User: The target is a DUF1828 domain-containing protein from Neobacillus, and the binder is an 85-residue helical minibinder. What chemical problem does this site pose? Here are the sequences.
Target: MKLKYQYDKEILTISEKQSESDIEITILFRNEESAKHLEAIRIFFDENDIYTDAIFNTYTDNSHQVIVRKDYYIDFILQLFKQTLLKSITWE
Starting binder: SEYLLEKIEEAEKIADNVEDLLKFVQEEYPGDKERVDSVKSLADSIKKIYDEAEAEGYPEDVLDELEEAEDKIYDAIRKANAANQ

Model: The site is mixed. The target offers greasy surface (M1, I74, L78, F81 and above all the broad aromatic W91), but charge sits among it: D71 and D75 on one helix, K82 further along. Beside them runs a strand, K87 to E92, with backbone groups that want hydrogen bonds. A binder has to cover the grease without stranding the polar groups. The starting binder uses two helices: helix 1 lies over the target's helix and W91, while helix 2 follows the strand. Structures and verdicts here all come from computation; nobody has measured this binding.

User: Round one. Is N17->L, in helix 1, expected to be affinity-enhancing or affinity-reducing?

Model: Expected to be neither. N17 sits against target L78; L17 keeps that contact and adds D75. Elsewhere, binder S38 loses its hydrogen bond to the backbone of target I89. The extra grease probably gains little because its new neighbor, D75, is charged. The start remains the current lead.

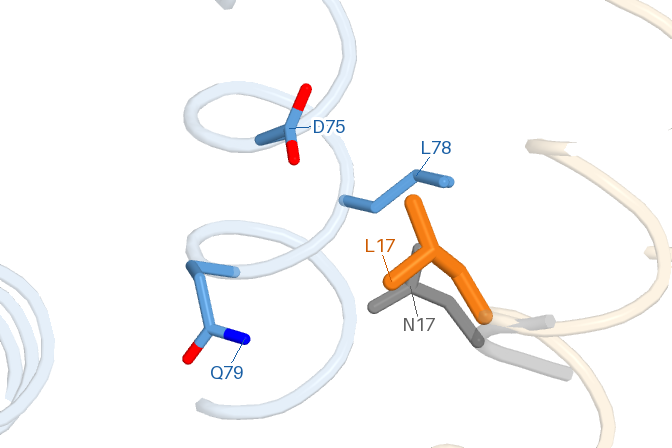
N17->L on the binder, old side chain gray and new one orange, with target D75, L78 and Q79 in blue. Here and below, any dashes link polar atoms that lie close in one sampled model; only those that persist from model to model count as bonds in the text.

User: Next, a triple swap: A11->D and K13->E in helix 1, with E34->W in helix 2. Tell me if it compromises binding.

Model: Yes, binding is predicted to be badly compromised. In the lead, A11 rests on target W91, K13 hydrogen-bonds to the backbone of D71, and E34 has only marginal contact with K87 and S88. With the swaps, the model settles on no reliable placement, so there are no new contacts to read. Two added acids near D71 and D75 probably repel, but the three swaps can't be separated. The lead stays.

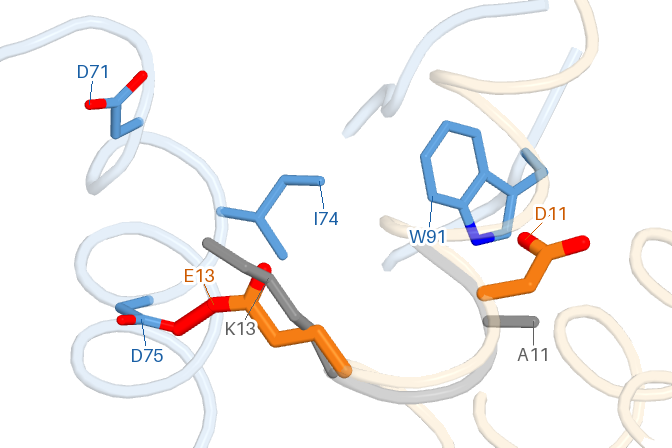
A11->D and K13->E on the binder, with target D71, I74, D75 and W91.

User: Does L42->K, in helix 2, make the binder–target association less stable?

Model: Yes, the association is predicted to become far less stable. L42 lies against target I89, T90 and W91, at the heart of the strand-facing surface. With K42 the model no longer finds a dependable pose. The likely reason is that a charged lysine pays a price for being buried where leucine was at home. The lead is unchanged.

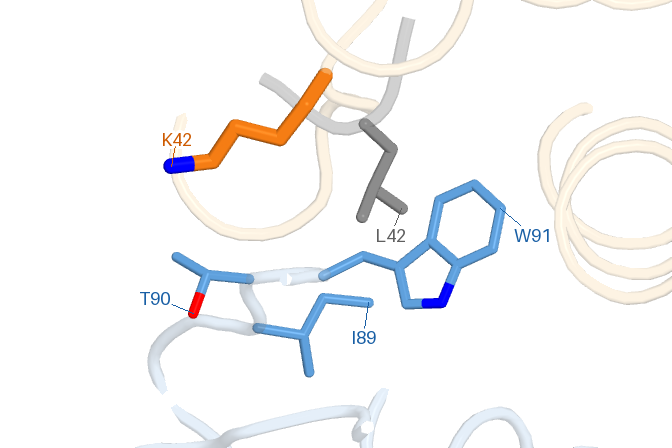
L42->K laid onto the earlier design's pose, with target I89, T90 and W91.

User: Statement: Y29->M, in the loop between the helices, would impair recognition of the target. True?

Model: Not true; predicted recognition stays steady. Y29 touches target T84, and M29 touches it too. Binder I49 also picks up target M1. This spot seems to need only a side chain that reaches T84, not an aromatic ring. The lead stays as it was.

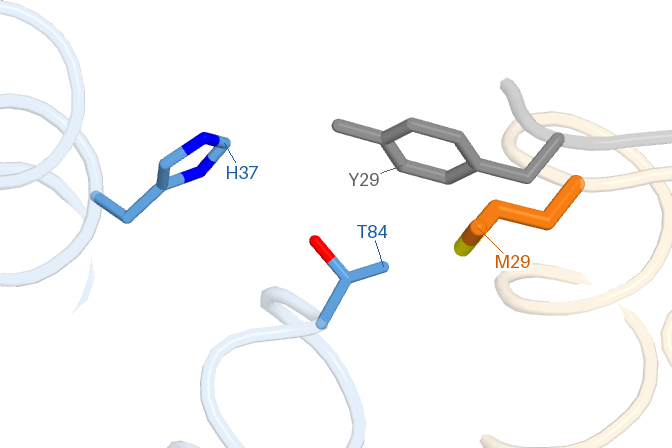
Y29->M in the binder's loop, with target H37 and T84.

User: Back to position 42. Is the L42->M variant predicted to be the better binder here?

Model: No, it is predicted comparable. M42 still covers target I89 and W91 but lets go of T90, and nearby S38 and V39 each lose a contact. Methionine is greasy like leucine, which probably explains why it is tolerated where lysine was not. L42 remains in the lead.

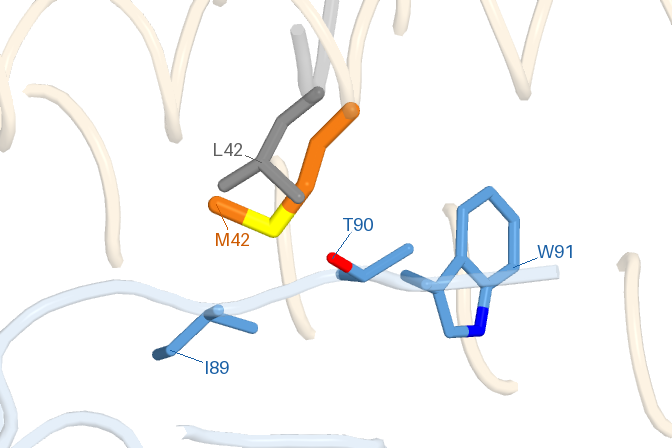
L42->M on the binder, with target I89, T90 and W91.

User: Now a pair in helix 1, N17->R with F24->W. Enhancing or reducing?

Model: Expected to be reducing. R17 keeps target L78 and gains a salt bridge with D75, while W24 stays on K82 as F24 did. Binder A11, however, loses W91, and S38 loses its hydrogen bond to the I89 backbone. The new salt bridge evidently doesn't pay for the whole change, though the pair can't be split. Neither swap is kept.

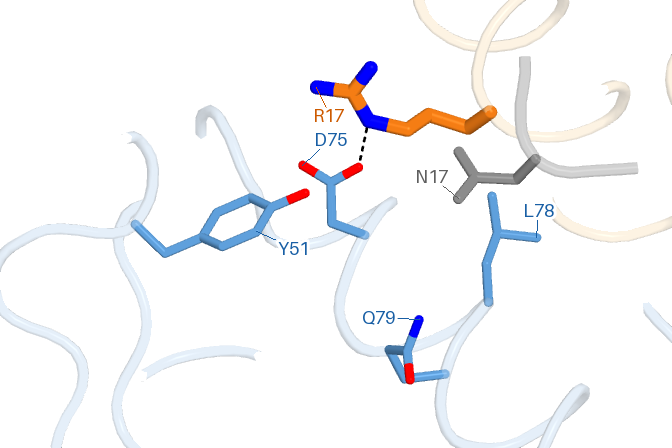
N17->R on the binder, with target Y51, D75, L78 and Q79.

User: Tell me if S38->V, in helix 2, compromises binding.

Model: It doesn't; it is predicted to strengthen it. S38 touches target F81 and S88 and hydrogen-bonds to the I89 backbone. V38 gives up that bond but rests on F81 and I89. Greasy valine probably suits these greasy neighbors better than serine does. Other contacts shift as well: N17 now hydrogen-bonds to D75, and D20 forms a salt bridge with K82. S38->V is carried forward as the current lead.

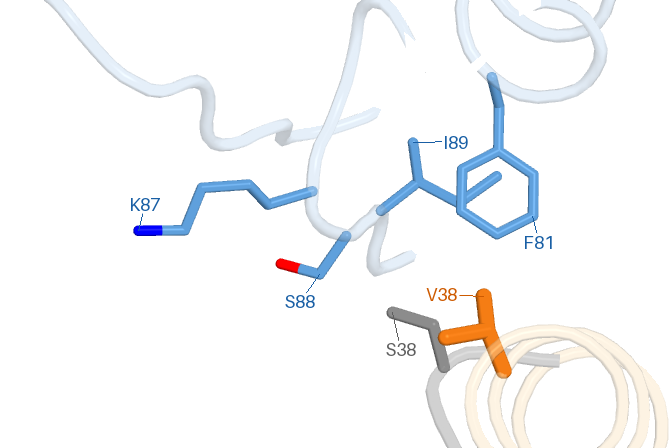
S38->V on the binder, with target F81, K87, S88 and I89.

User: On that lead, does the helix 1 triple K13->Q, L21->I and E27->Q make the association less stable?

Model: No, the association is predicted to become more stable. Yet the contacts barely change: Q13 keeps K13's hydrogen bond to the D71 backbone and its place on I74, I21 still covers L78, F81 and K82, and position 27 has no steady target contact either way. So the contacts don't explain the gain, and no single swap can claim it. All three join the lead.

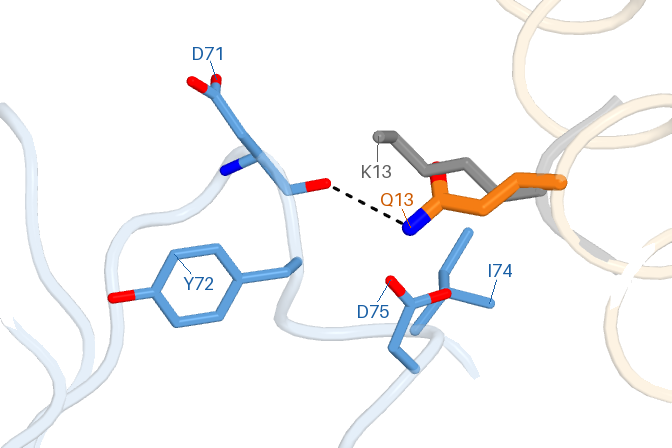
K13->Q on the binder, with target D71, Y72, I74 and D75.

User: Statement: Q13->E would impair recognition of the target. True?

Model: True, recognition is predicted to be impaired. E13 stays on target I74 but loses the hydrogen bond to the D71 backbone, and its negative charge sits close to D75. Repulsion between like charges is the probable cause. Q13 stays.

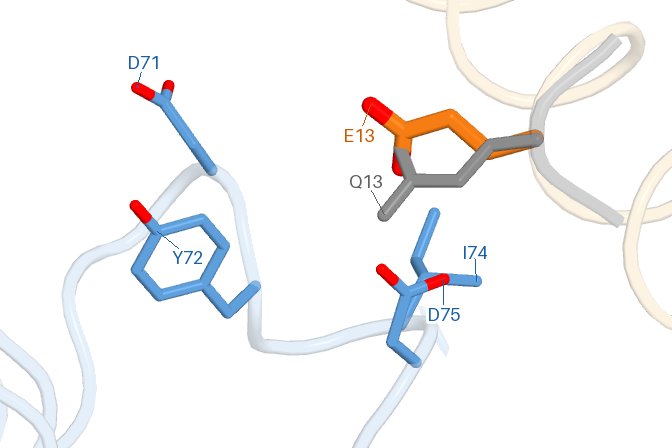
Q13->E on the binder, with target D71, Y72, I74 and D75.

User: Two more in helix 1: E10->F with I21->V. Is this variant predicted to be the better binder?

Model: No, it is predicted far worse. F10 gathers more greasy contact, adding target M1 and L3 to I74 and W91, but E10's hydrogen bond to W91 goes. V21, smaller than isoleucine, drops L78. Hydrogen bonds from Q13, R35 and S45 to the target's backbone vanish too. Added grease probably can't make up for so many lost polar contacts, though the blame can't be divided between the two swaps. The lead holds.

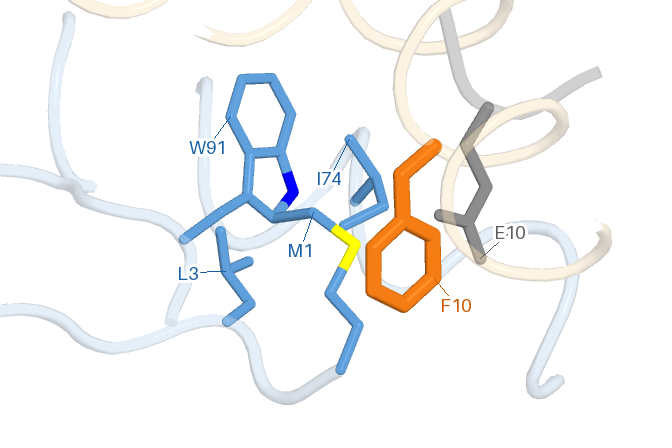
E10->F on the binder, with target M1, L3, I74 and W91.

User: Another helix 1 triple: I14->S, N17->H and F24->M. Enhancing or reducing?

Model: Expected to be strongly reducing. In the lead, I14 covers target W91, N17 touches L78 and hydrogen-bonds to D75, and F24 lies on K82. The triple variant gives no trustworthy pose. Putting small, polar serine against W91 is a plausible weak point, but nothing here isolates it. None of the three is kept.

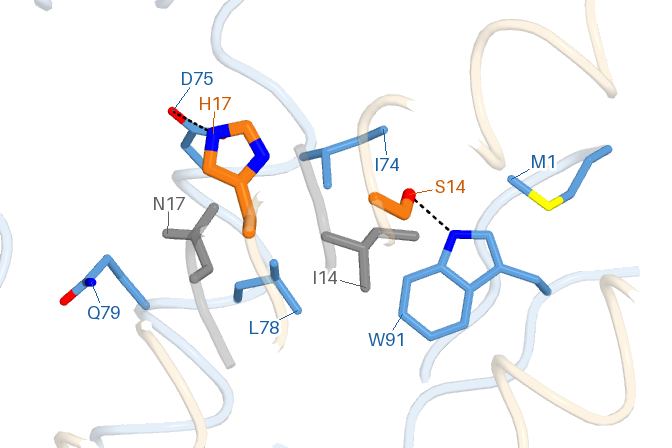
I14->S and N17->H on the binder, with target M1, I74, D75, L78, Q79 and W91.

User: Tell me if K7->I, near the start of helix 1, compromises binding.

Model: It doesn't; binding is predicted to strengthen. K7 touches target W91 and hydrogen-bonds to the E92 backbone. I7 trades that bond for contact with both M1 and W91, and binder I49 reaches M1 as well. E10 loses its hydrogen bond to W91, so the gain has a cost. Isoleucine is probably the better match for a greasy corner. K7->I enters the lead.

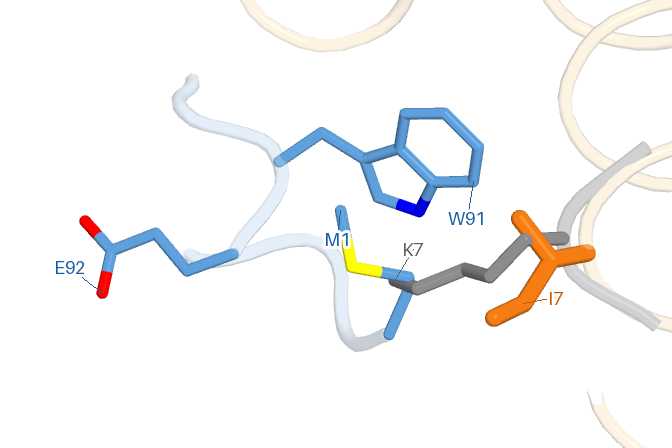
K7->I on the binder, with target M1, W91 and E92.

User: Does F24->E in helix 1, paired with V36->I in helix 2, make the association less stable?

Model: No, it is predicted to become more stable. F24 lies on target K82; E24 does too, and adds a salt bridge with it. Position 36 has no steady target contact before or after. Opposite charges meeting at K82 is the likely benefit, although this round alone doesn't separate the two swaps. Both are carried forward.

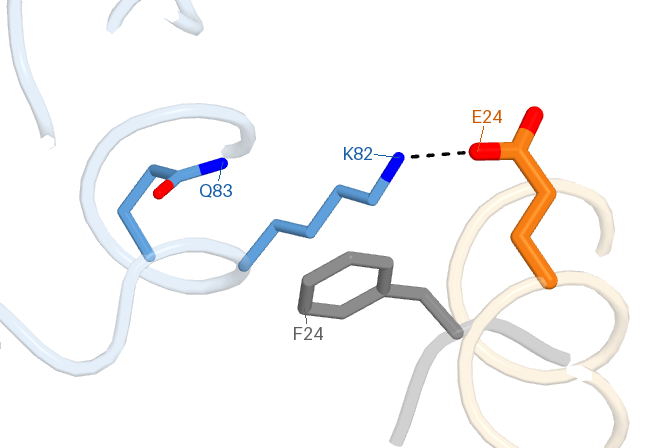
F24->E on the binder, with target K82 and Q83.

User: Statement: E24->L would impair recognition of the target. True?

Model: True, recognition is predicted to be impaired. L24 still touches K82 but can't form the salt bridge, and Q13 and N17 also lose contacts with D75. With position 24 changed alone, this supports the idea that the glutamate's charge matters. E24 stays.

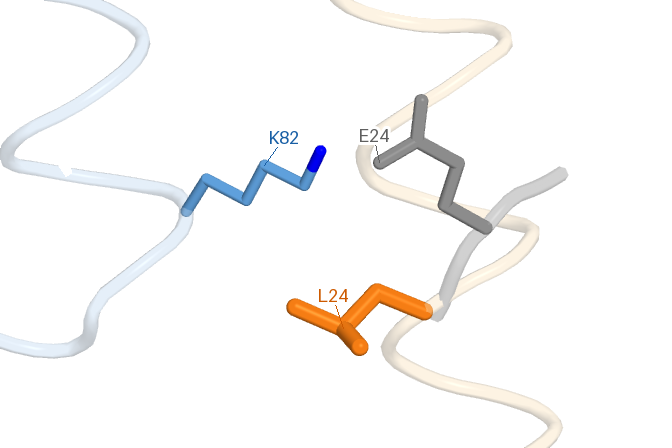
E24->L on the binder, with target K82.

User: Is the S41->R variant, in helix 2, predicted to be the better binder?

Model: No, it is predicted worse. S41 only grazes target I89 and T90, and R41 only grazes S88. Around it, V39 loses F81, S45 loses T90 and L66 in helix 3 loses W91. A long, charged side chain may crowd this edge, but the contacts don't settle it. S41 is kept.

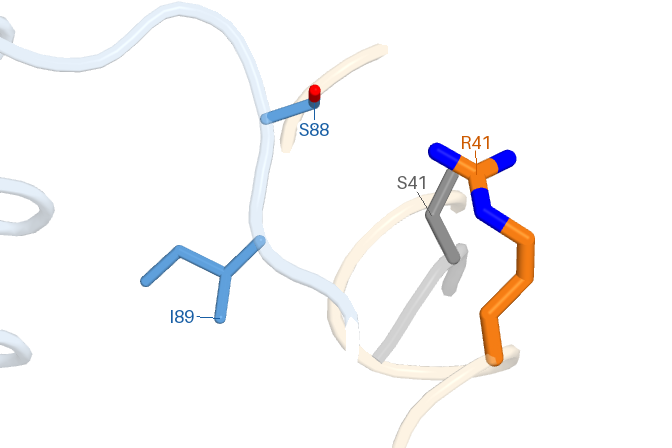
S41->R on the binder, with target S88 and I89.

User: S45->E, one turn further along helix 2: enhancing or reducing?

Model: Expected to be reducing. S45 touches target T90 and W91 and hydrogen-bonds to the W91 backbone. E45 keeps only the contact with W91. The larger, charged side chain probably fits less well than compact serine. S45 remains in the lead.

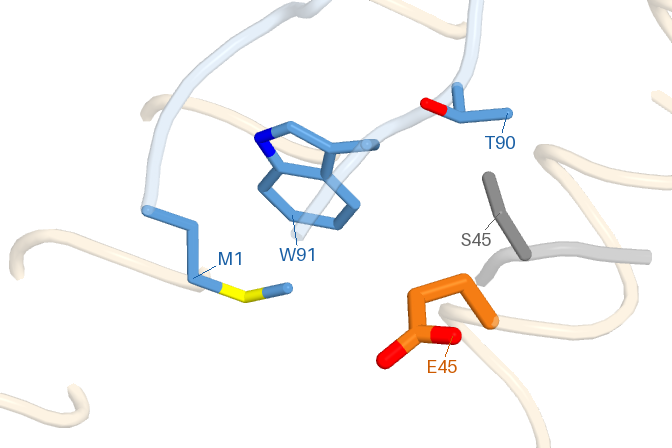
S45->E on the binder, with target M1, T90 and W91.

User: Tell me if the pair I14->V in helix 1 and L42->Y in helix 2 compromises binding.

Model: Yes, binding is predicted to be severely compromised. I14 covers target I74 and W91; L42 covers I89, T90 and W91. With both changed, no credible pose emerges. Tyrosine is bulkier and more polar than leucine, so it may not fit at 42, but the pair leaves that unproven. The lead is unchanged.

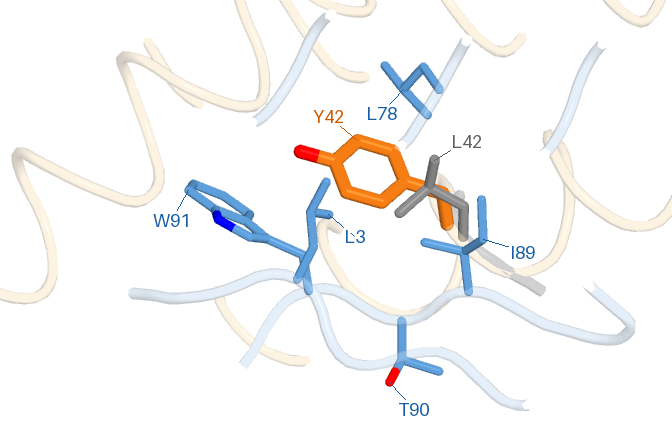
L42->Y laid onto the earlier design's pose, with target L3, L78, I89, T90 and W91.

User: Q13->E again, now on the updated lead. Does it make the association less stable?

Model: Yes, it is again predicted less stable. Q13 now hydrogen-bonds to D75 as well as to the D71 backbone. E13 loses both bonds and places its negative charge near D75. Like-charge repulsion remains the simplest reading. Q13 stays.

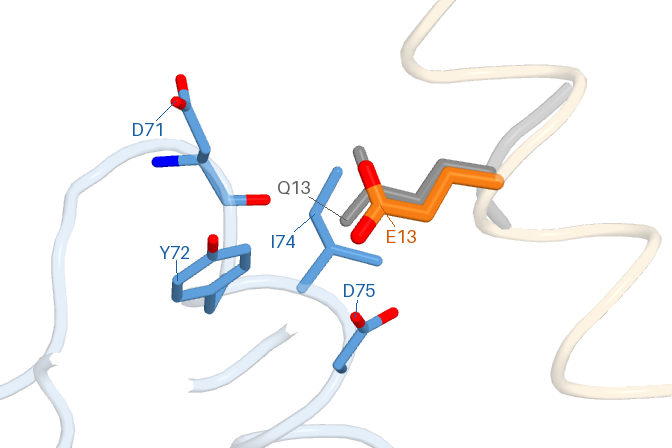
Q13->E on the updated binder, with target D71, Y72, I74 and D75.

User: Statement: N17->K would impair recognition of the target. True?

Model: True, recognition is predicted to be severely impaired. K17 forms a salt bridge with target D75 but loses L78, and Q13 loses its hydrogen bonds to D75 and the D71 backbone. One new charge pair probably doesn't replace that network. N17 stays.

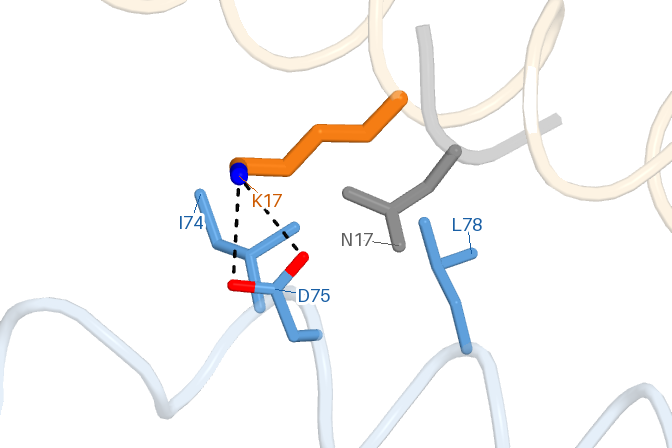
N17->K on the binder, with target I74, D75 and L78.

User: So which design finishes in front?

Model: The lead carrying K7->I, K13->Q, L21->I, F24->E, E27->Q, V36->I and S38->V. It is predicted to be far better than the start, with a confidently modelled interface.
Final binder: SEYLLEIIEEAEQIADNVEDILKEVQQEYPGDKERIDVVKSLADSIKKIYDEAEAEGYPEDVLDELEEAEDKIYDAIRKANAANQ

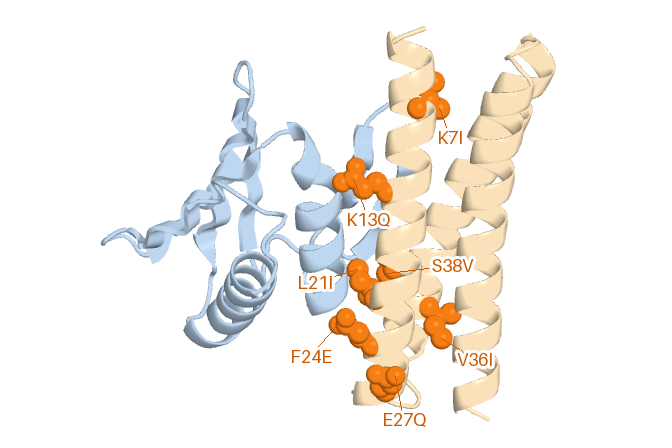
The whole final complex, target pale blue and binder pale orange, with the side chains that differ from the start as orange spheres.

User: What does this target want from a binder?

Model: The predictions favor grease around target W91 and M1: isoleucine at 7, and leucine or methionine at 42, where lysine fails. I14 also covers W91, but it was only changed alongside other residues, so its own weight is uncertain. At 38, valine against F81 and I89 is favored over serine.

Polar positions need matching, not just charge. Position 13 favors glutamine over glutamate beside D71 and D75. Position 17 does well with asparagine and tolerates leucine, while lysine is costly despite its salt bridge. Position 24 favors glutamate facing K82. Serine at 45 serves the W91 backbone better than glutamate does.

Avoid acids near D75, charge buried against the strand, and arginine at 41. Be wary of trading E10 for grease, though that evidence comes from a paired swap.